# Mutating a minibinder against rubrerythrin

The target is rubrerythrin from Thermodesulfobacteriota.

Target sequence: MDSREIFLEAIHYEKKVRDLYFSAVEKVDDKRGKALFQTLGDDEQSHIDFLEYSLEVLQSEGVIDVTKLNTPIPAREKIEEQIQTMSAEIPEKMLGDVKRLLDAALKLEIETSNYYKKASENAEGRIKEVLEKFLEIENRHIDIVQIELDHAQKSGHWFNFMEISMEVE

Starting binder sequence: MLEELERDYEVLKRKFDELVERYQRKIERLRKSGDPDAAEFYKELYSLMLRSQRSQLDFAEEIIERRKRREREAR

The predicted pose of the binder on its target:
């Protein structure tokens, strides 16, 4: 696949995951869950925005600036430092839905990560660098979703790392 | 449309500037509360969030600039 086809296919994957997260925001009747899924959905939208920027750069034969690709999702190690102080109860009536949404999200994130892994193995230069950065970010998504799923299954709690007031507006 | 992109960019820029000030105030409150571990965690989290949102502004700027250049060259 050429670089344009690689990025268009990536956009396809990112939109599927984004739509799941935005749908989850509407389905979960709990502010903490809404904040989690909104943050993840917004990050997927930022991936789409970066991929569209990359397509614009390639159209003009420019060089993609990988430093513009960033994520608000902390690394696993940072999360683990604070996990006990940020735990919050999931309302019992939502627990089943939350588990189902997290499980679906995990499956889609793994599919997306696998795409980036395979695409990066067959790419070179700047394109490979971009795909490897996406792979790193999607693996952070996998980590946080897995942590949340485990926490929901074991104790019925969120890892509540996002402040609601930062998500408003 | 290029004009719509520019308008959306200005809205996003204004919201970004407001968030910078809001995050800084929240960090200061956490430091005053005497919980330095929480303050440090949120400082790093907010930094990640601002950098990500700054990148979205930069994408919009780059797309707008490149489309303006293409329109000039197509004439």
């Amino acid at each position: 696949m050429d670089s344009r086809e690689i990025f268009l296919e990536a956009i396809h994957y990112e939109k599927k995951v984004r739509d799941l997260y935005f749908s989850a925001v509407e389905k979960v009747d709990d502010k903490r869950g809404k904040a989690l899924f909104q943050t993840l959905g917004d990050d997927e939208q930022s991936h789409i925005d970066f991929l569209e920027y990359s397509l614009e750069v390639l159209q003009s034969e420019g060089v993609i600036d990988v430093t513009k690709l960033n994520t608000p999702i902390p690394a696993r190690e940072k999360i683990e430092e604070q996990i006990q102080t940020m735990s919050a109860e999931i309302p019992e009536k939502m627990l089943g839905d939350v588990k189902r949404l997290l499980d679906a999200a995990l499956k889609l994130e793994i599919e997306t990560s696998n795409y980036y892994k395979k695409a990066s193995e067959n790419a070179e230069g700047r394109i490979k660098e971009v795909l490897e950065k996406f792979l790193e970010i999607e693996n952070r998504h996998i980590d946080i979703v897995q942590i949340e799923l485990d926490h929901a299954q074991k104790s019925g709690h969120w890892f509540n790392f996002m402040e609601i007031s930062m998500e408003v507006e | 449309m290029l004009e719509e992109l520019e308008r959306d960019y200005e809205v996003l820029k204004r919201k970004f500037d407001e968030l910078v000030e809001r995050y800084q105030r929240k960090i200061e409150r956490l430091r005053k509360s005497g919980d330095p571990d929480a303050a440090e965690f949120y400082k790093e989290l907010y930094s990640l969030m601002l950098r990500s949102q700054r990148s979205q502004l930069d994408f919009a700027e780059e797309i707008i600039e490149r489309r303006k250049r293409r329109e000039r060259e197509a004439r």

All structures and effects on binding described here are predicted by computer, and none has been measured.

## 1. Phe41→Ile

Phe41→Ile, in the binder's second helix, is predicted to destabilize the complex. Phe41 rests against target Gln82, whereas the variant cannot be placed reliably on the target. A shorter, branched side chain may be a poor substitute for the broad ring. The starting design remains the incumbent, the best so far.

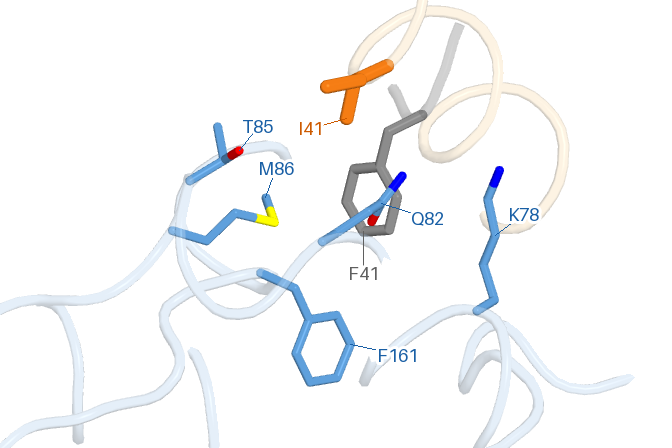
Phe41→Ile near target Gln82, Met86 and Phe161, with the old side chain gray, the new one orange and target residues blue. The close-ups each come from a single predicted structure, whose polar contacts are dashed; the text counts only contacts that most of the models share.

## 2. Glu44→Gln and Arg70→Lys

Together, Glu44→Gln and Arg70→Lys in helix 2 are predicted to destabilize the complex greatly. In the incumbent, Glu44 has no steady partner, while Arg70 forms a salt bridge with target Glu56. Lysine keeps the charge but may lack the reach, although the variant's binding mode is uncertain and either mutation could be responsible.

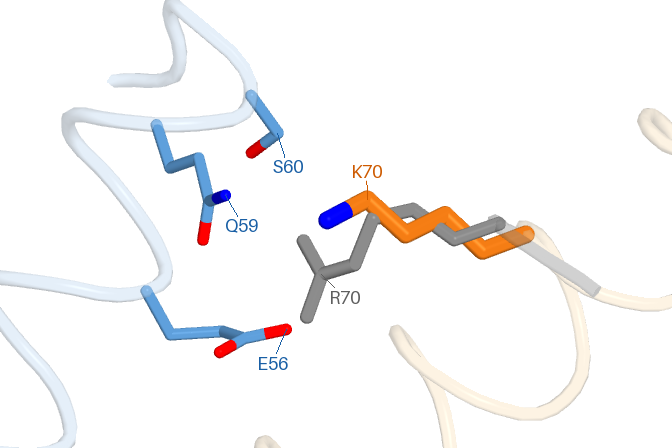
Arg70→Lys beside target Glu56, Gln59 and Ser60.

## 3. Lys26→Val and Leu45→Phe

Lys26→Val in helix 1 and Leu45→Phe in helix 2 are predicted to stabilize the complex greatly. Lys26 only grazes target Met166, whereas valine settles against target Ile164. Leu45 contacts target Pro74 and Phe161; phenylalanine keeps Phe161 and trades Pro74 for Thr39, Pro72 and Met162.

Binder Phe41 picks up target Pro74, while Leu48, Met49 and Arg51 give up some contact. Better coverage of nonpolar surface probably explains the gain, though neither mutation can claim it alone. Both carry forward in the new incumbent.

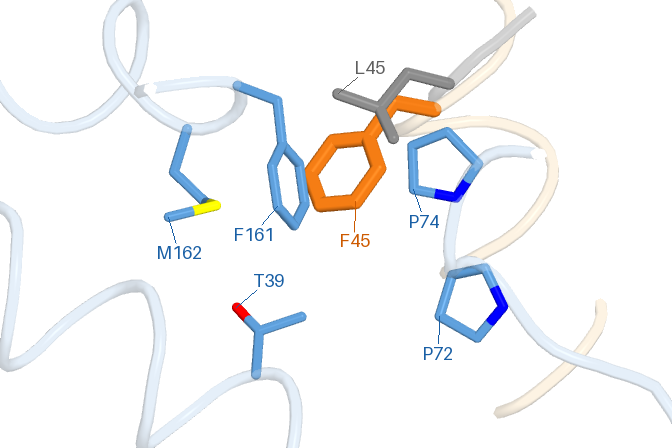
Leu45→Phe among target Thr39, Pro72, Pro74, Phe161 and Met162.

## 4. Ile63→Arg

With Ile63→Arg in helix 2, the prediction is a far less stable complex. Ile63 lies against target Tyr53 and Glu56, and no dependable arrangement emerges for the variant. Despite the nearby glutamate, a long, charged side chain seems to suit this spot less than a compact hydrophobic one.

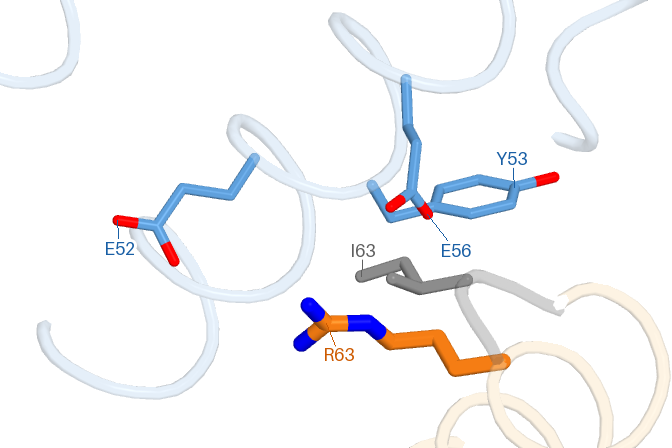
Ile63→Arg facing target Glu52, Tyr53 and Glu56.

## 5. Ala38→Gly and Glu44→Val

Combining Ala38→Gly and Glu44→Val is predicted to destabilize the complex severely. Ala38 only brushes target Gln82 and Met86, but in this incumbent Glu44 forms a salt bridge with target Lys78. The variant's placement is unresolved. Valine cannot supply that charge, and both new residues may weaken helix 2.

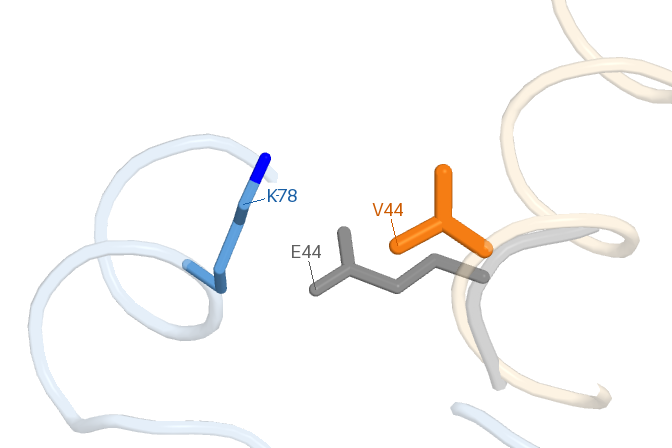
Glu44→Val near target Lys78, with the variant overlaid on the incumbent's pose.

## 6. Arg51→Tyr

A large destabilization is predicted for Arg51→Tyr in helix 2. Arginine leans on Asn70 in a target loop, while the variant has no trustworthy bound structure. A rigid ring may fit this loop less readily than a flexible chain.

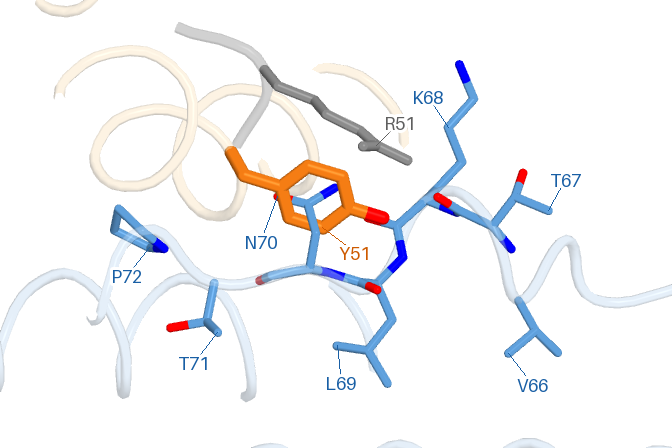
Arg51→Tyr superimposed on the incumbent's pose, beside target Lys68, Asn70 and Pro72.

## 7. Ile63→Met

Ile63→Met is predicted to destabilize the complex. Methionine touches the same target residues, Tyr53 and Glu56, while binder Arg66 loses contact with Glu56 and binder Arg29 gains one with target Glu167. These shifts do not clearly explain the result, but both replacements suggest that position 63 prefers a compact side chain to a long, flexible one.

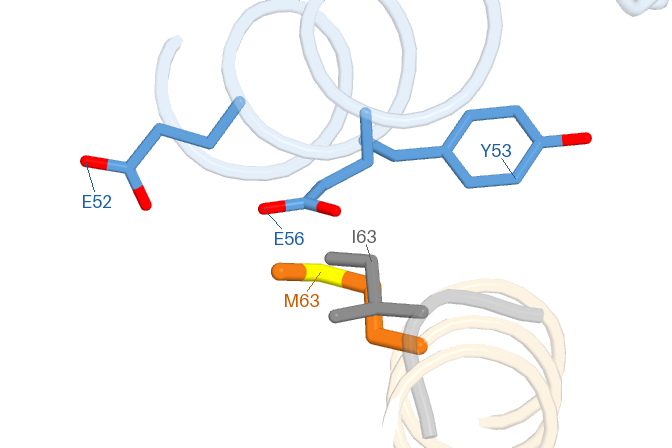
Ile63→Met beside target Glu52, Tyr53 and Glu56.

## 8. Glu62→Pro and Arg66→Lys

The variant carrying Glu62→Pro and Arg66→Lys is predicted to form a much less stable complex. In the incumbent, Glu62 contacts target Tyr53, and Arg66 lies across target Glu56 and Val57; the replacements cannot be positioned with confidence. Proline, lacking a backbone amide hydrogen, plausibly disrupts helix 2, though the lysine may contribute.

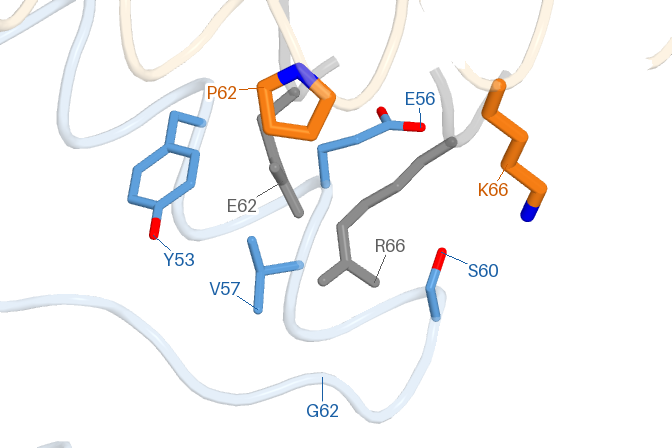
Glu62→Pro and Arg66→Lys overlaid on the incumbent's pose, near target Tyr53, Glu56 and Val57.

## 9. Tyr42→Gly and Gln56→Leu

Tyr42→Gly with Gln56→Leu, both in helix 2, is predicted to destabilize the complex sharply. Tyr42 covers target Met86, Glu163 and Ile164, while Gln56 touches target Ser46 and hydrogen-bonds to Asp49. How the variant would sit is unclear, but it gives up both a large ring and a polar amide, and either loss could matter.

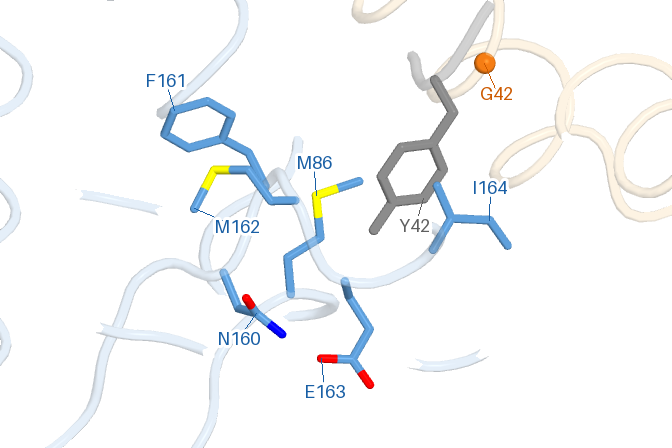
Tyr42→Gly placed on the incumbent's pose, near target Met86, Glu163 and Ile164.

## 10. Leu48→Tyr

Leu48→Tyr, in helix 2, lowers the predicted stability of the complex. Both side chains meet target Pro72, so the ring adds no partner, and binder Arg51 loses its contact with target Asn70. The extra bulk may disturb the fit along this loop. Variant 3 remains the incumbent.

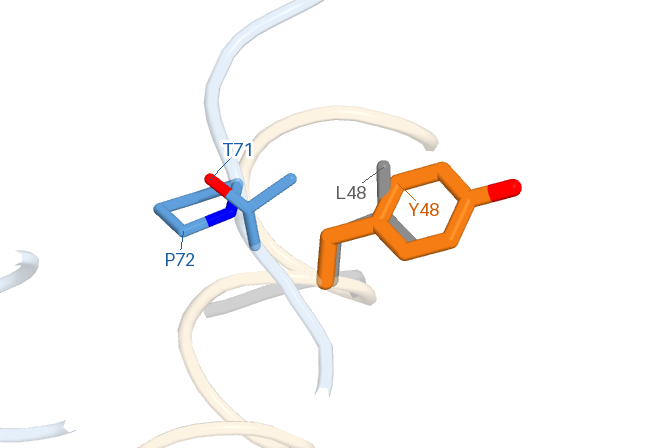
Leu48→Tyr next to target Thr71 and Pro72.

## 11. Asp37→Lys and Ser52→Gln

In helix 2, Asp37→Lys and Ser52→Gln are together predicted to stabilize the complex. Position 37 only skims target Gln82, before and after. Ser52 hardly reaches the target, whereas glutamine hydrogen-bonds to target Asp43 and Ser46 and rests against Ser46 and Pro72.

On helix 1, Arg25 gains packing and a backbone hydrogen bond with target Val168, and Arg29 meets target Ile164. Glutamine's longer reach is a plausible cause, although it is not tested alone. This variant becomes the incumbent.

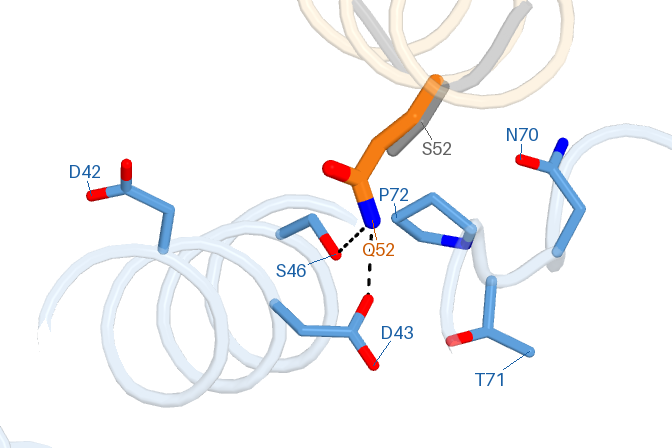
Ser52→Gln among target Asp43, Ser46, Asn70 and Pro72.

## 12. Arg51→Trp and Arg67→Tyr

Pairing Arg51→Trp with Arg67→Tyr in helix 2 is predicted to destabilize the complex heavily. Arg51 contacts target Asn70 and Arg67 forms a salt bridge with target Glu56, while the variant finds no convincing placement. The result fits variant 6 in suggesting that rings are unwelcome at 51, but losing the charge at 67 could also explain it.

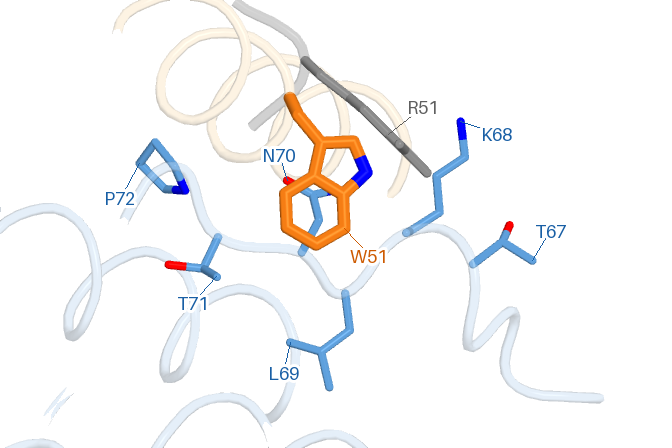
Arg51→Trp superimposed on the incumbent's pose, beside target Lys68, Asn70 and Pro72.

## 13. Leu48→Ser and Gln52→His

A less stable complex is predicted for Leu48→Ser with Gln52→His. Serine exchanges leucine's contact with target Pro72 for a hydrogen bond to the Thr71 backbone. Histidine preserves the hydrogen bonds to target Asp43 and Ser46 and lies along Asn70, Thr71 and Pro72.

Helix 2 gains other contacts, but binder Arg25 and Val26 let go of target Val168 and Ile164, respectively. The new bonds may not repay the lost nonpolar packing, and neither mutation is kept.

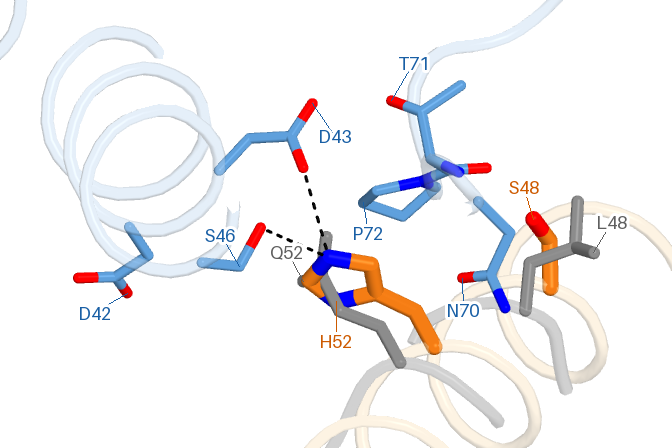
Leu48→Ser and Gln52→His near target Asp43, Ser46, Thr71 and Pro72.

## 14. Asp8→Tyr

Asp8→Tyr, in helix 1, is predicted to stabilize the complex. Aspartate makes no lasting contact, whereas tyrosine lies against target Asp49 and hydrogen-bonds to it. Replacing a negative charge with a longer, neutral hydrogen-bond donor probably suits this acidic surface.

Elsewhere, binder Arg29 switches its salt bridge from target Glu167 to Glu169, Tyr42 gains contact with target Glu163, and Arg25 loses its hydrogen bond to target Val168. Tyr8 joins the incumbent.

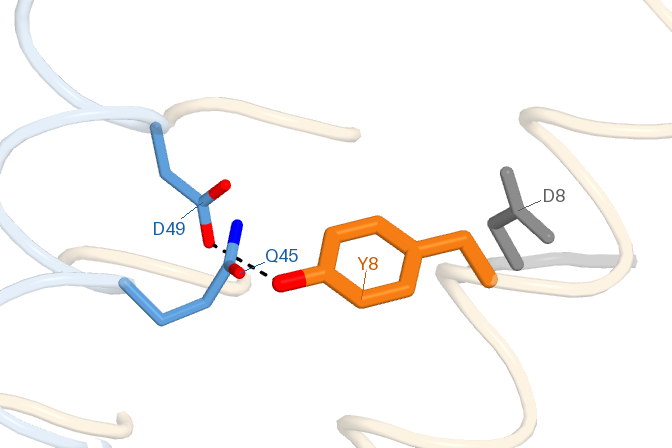
Asp8→Tyr beside target Gln45 and Asp49.

## 15. Phe41→Tyr and Phe59→Tyr

Phe41→Tyr and Phe59→Tyr in helix 2 leave predicted stability about the same. Tyr41 keeps target Gln82, Met86 and Phe161 and bonds to the Phe161 backbone, but loses Pro74. Tyr59 keeps target Phe50, Tyr53 and Lys68, trades Asp49 for Val57 and hydrogen-bonds to Ser54.

Losses elsewhere, including binder Gln52's bond to target Asp43, may offset what the hydroxyls add. The incumbent stands.

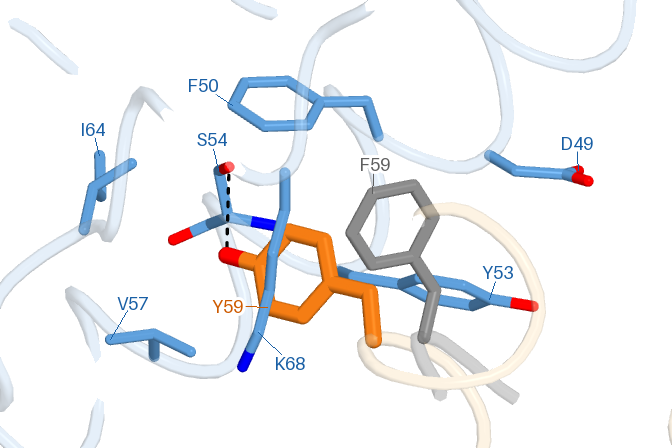
Phe59→Tyr among target Phe50, Tyr53, Ser54, Val57 and Lys68.

## 16. Ala38→Lys

Ala38→Lys in helix 2 is predicted to have little net effect on the complex. Alanine has no steady partner in this incumbent, while lysine reaches target Met86. Binder Arg25 and Tyr42 gain hydrogen bonds to the target backbone, but Arg29 loses its salt bridge with target Glu169. The changes may cancel, and the mutation is not carried forward.

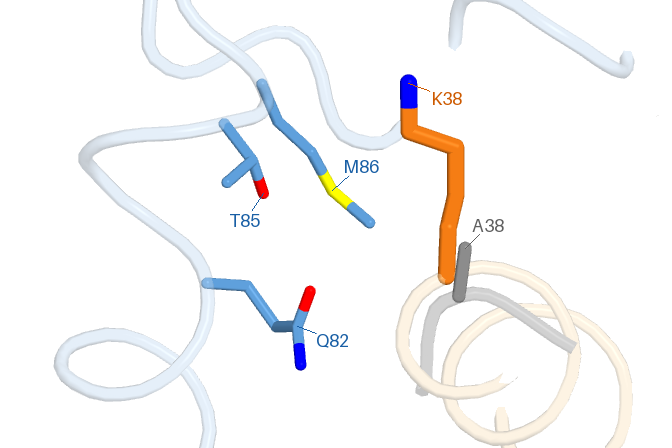
Ala38→Lys near target Gln82, Thr85 and Met86.

## 17. Tyr42→Pro and Gln52→Ala

Tyr42→Pro plus Gln52→Ala is predicted to destabilize the complex greatly. Proline retains target Ile164 but loses Met86 and Glu163. Alanine touches target Asn70 and Thr71 but cannot reproduce glutamine's hydrogen bonds to Asp43 and Ser46. Extra binder contacts around target Ile164 apparently fail to compensate, and proline may also distort helix 2. The incumbent is unchanged.

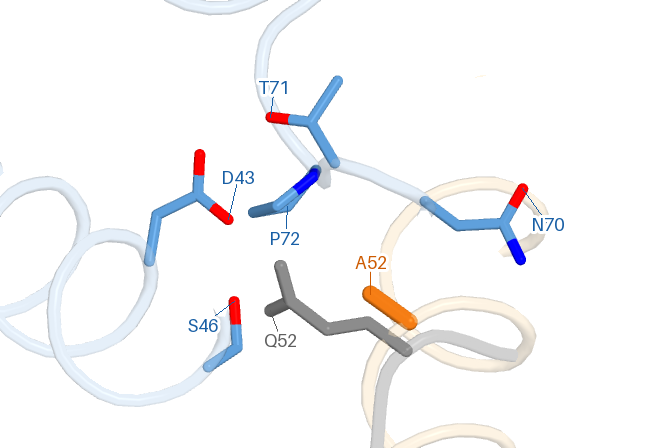
Gln52→Ala near target Asp43, Ser46, Asn70 and Thr71.

## What the predictions favor

The best design is variant 14, carrying Asp8→Tyr, Lys26→Val, Asp37→Lys, Leu45→Phe and Ser52→Gln. It is predicted to form a far more stable complex than the starting binder.

Final sequence: MLEELERYYEVLKRKFDELVERYQRVIERLRKSGDPKAAEFYKEFYSLMLRQQRSQLDFAEEIIERRKRREREAR

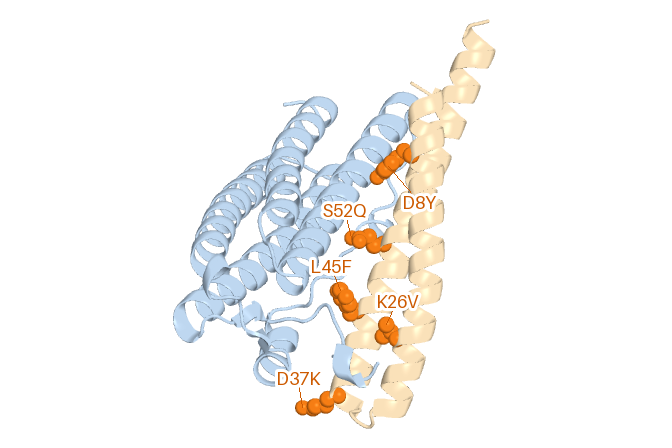
The final complex, with the target pale blue, the binder pale orange and side chains that differ from the start as orange spheres.

Helix 2 carries most of the modelled interface. The predictions favor aromatic side chains at binder positions 41, 42 and 45, against the target patch of Pro72, Pro74, Met86, Phe161, Met162 and Ile164, with Leu48 and Val26 adding aliphatic contacts from the binder. Further along, they favor a ring at 59 and compact isoleucine at 63, beside target Tyr53.

For the target's acidic surface, they favor hydrogen-bond donors with enough reach: binder Gln52 for Asp43 and neighboring Ser46, and binder Tyr8 and Gln56 for Asp49. The best design also retains complementary charges, with Arg67 and Arg70 facing target Glu56, and Glu44 facing target Lys78.

The predictions disfavor rings at binder position 51, tyrosine at 48, isoleucine at 41 and long, flexible side chains at 63. Glycine and proline in helix 2 also look costly, though that evidence comes only from paired mutations. An added hydrogen bond seems to offer little when existing contacts are lost along the way.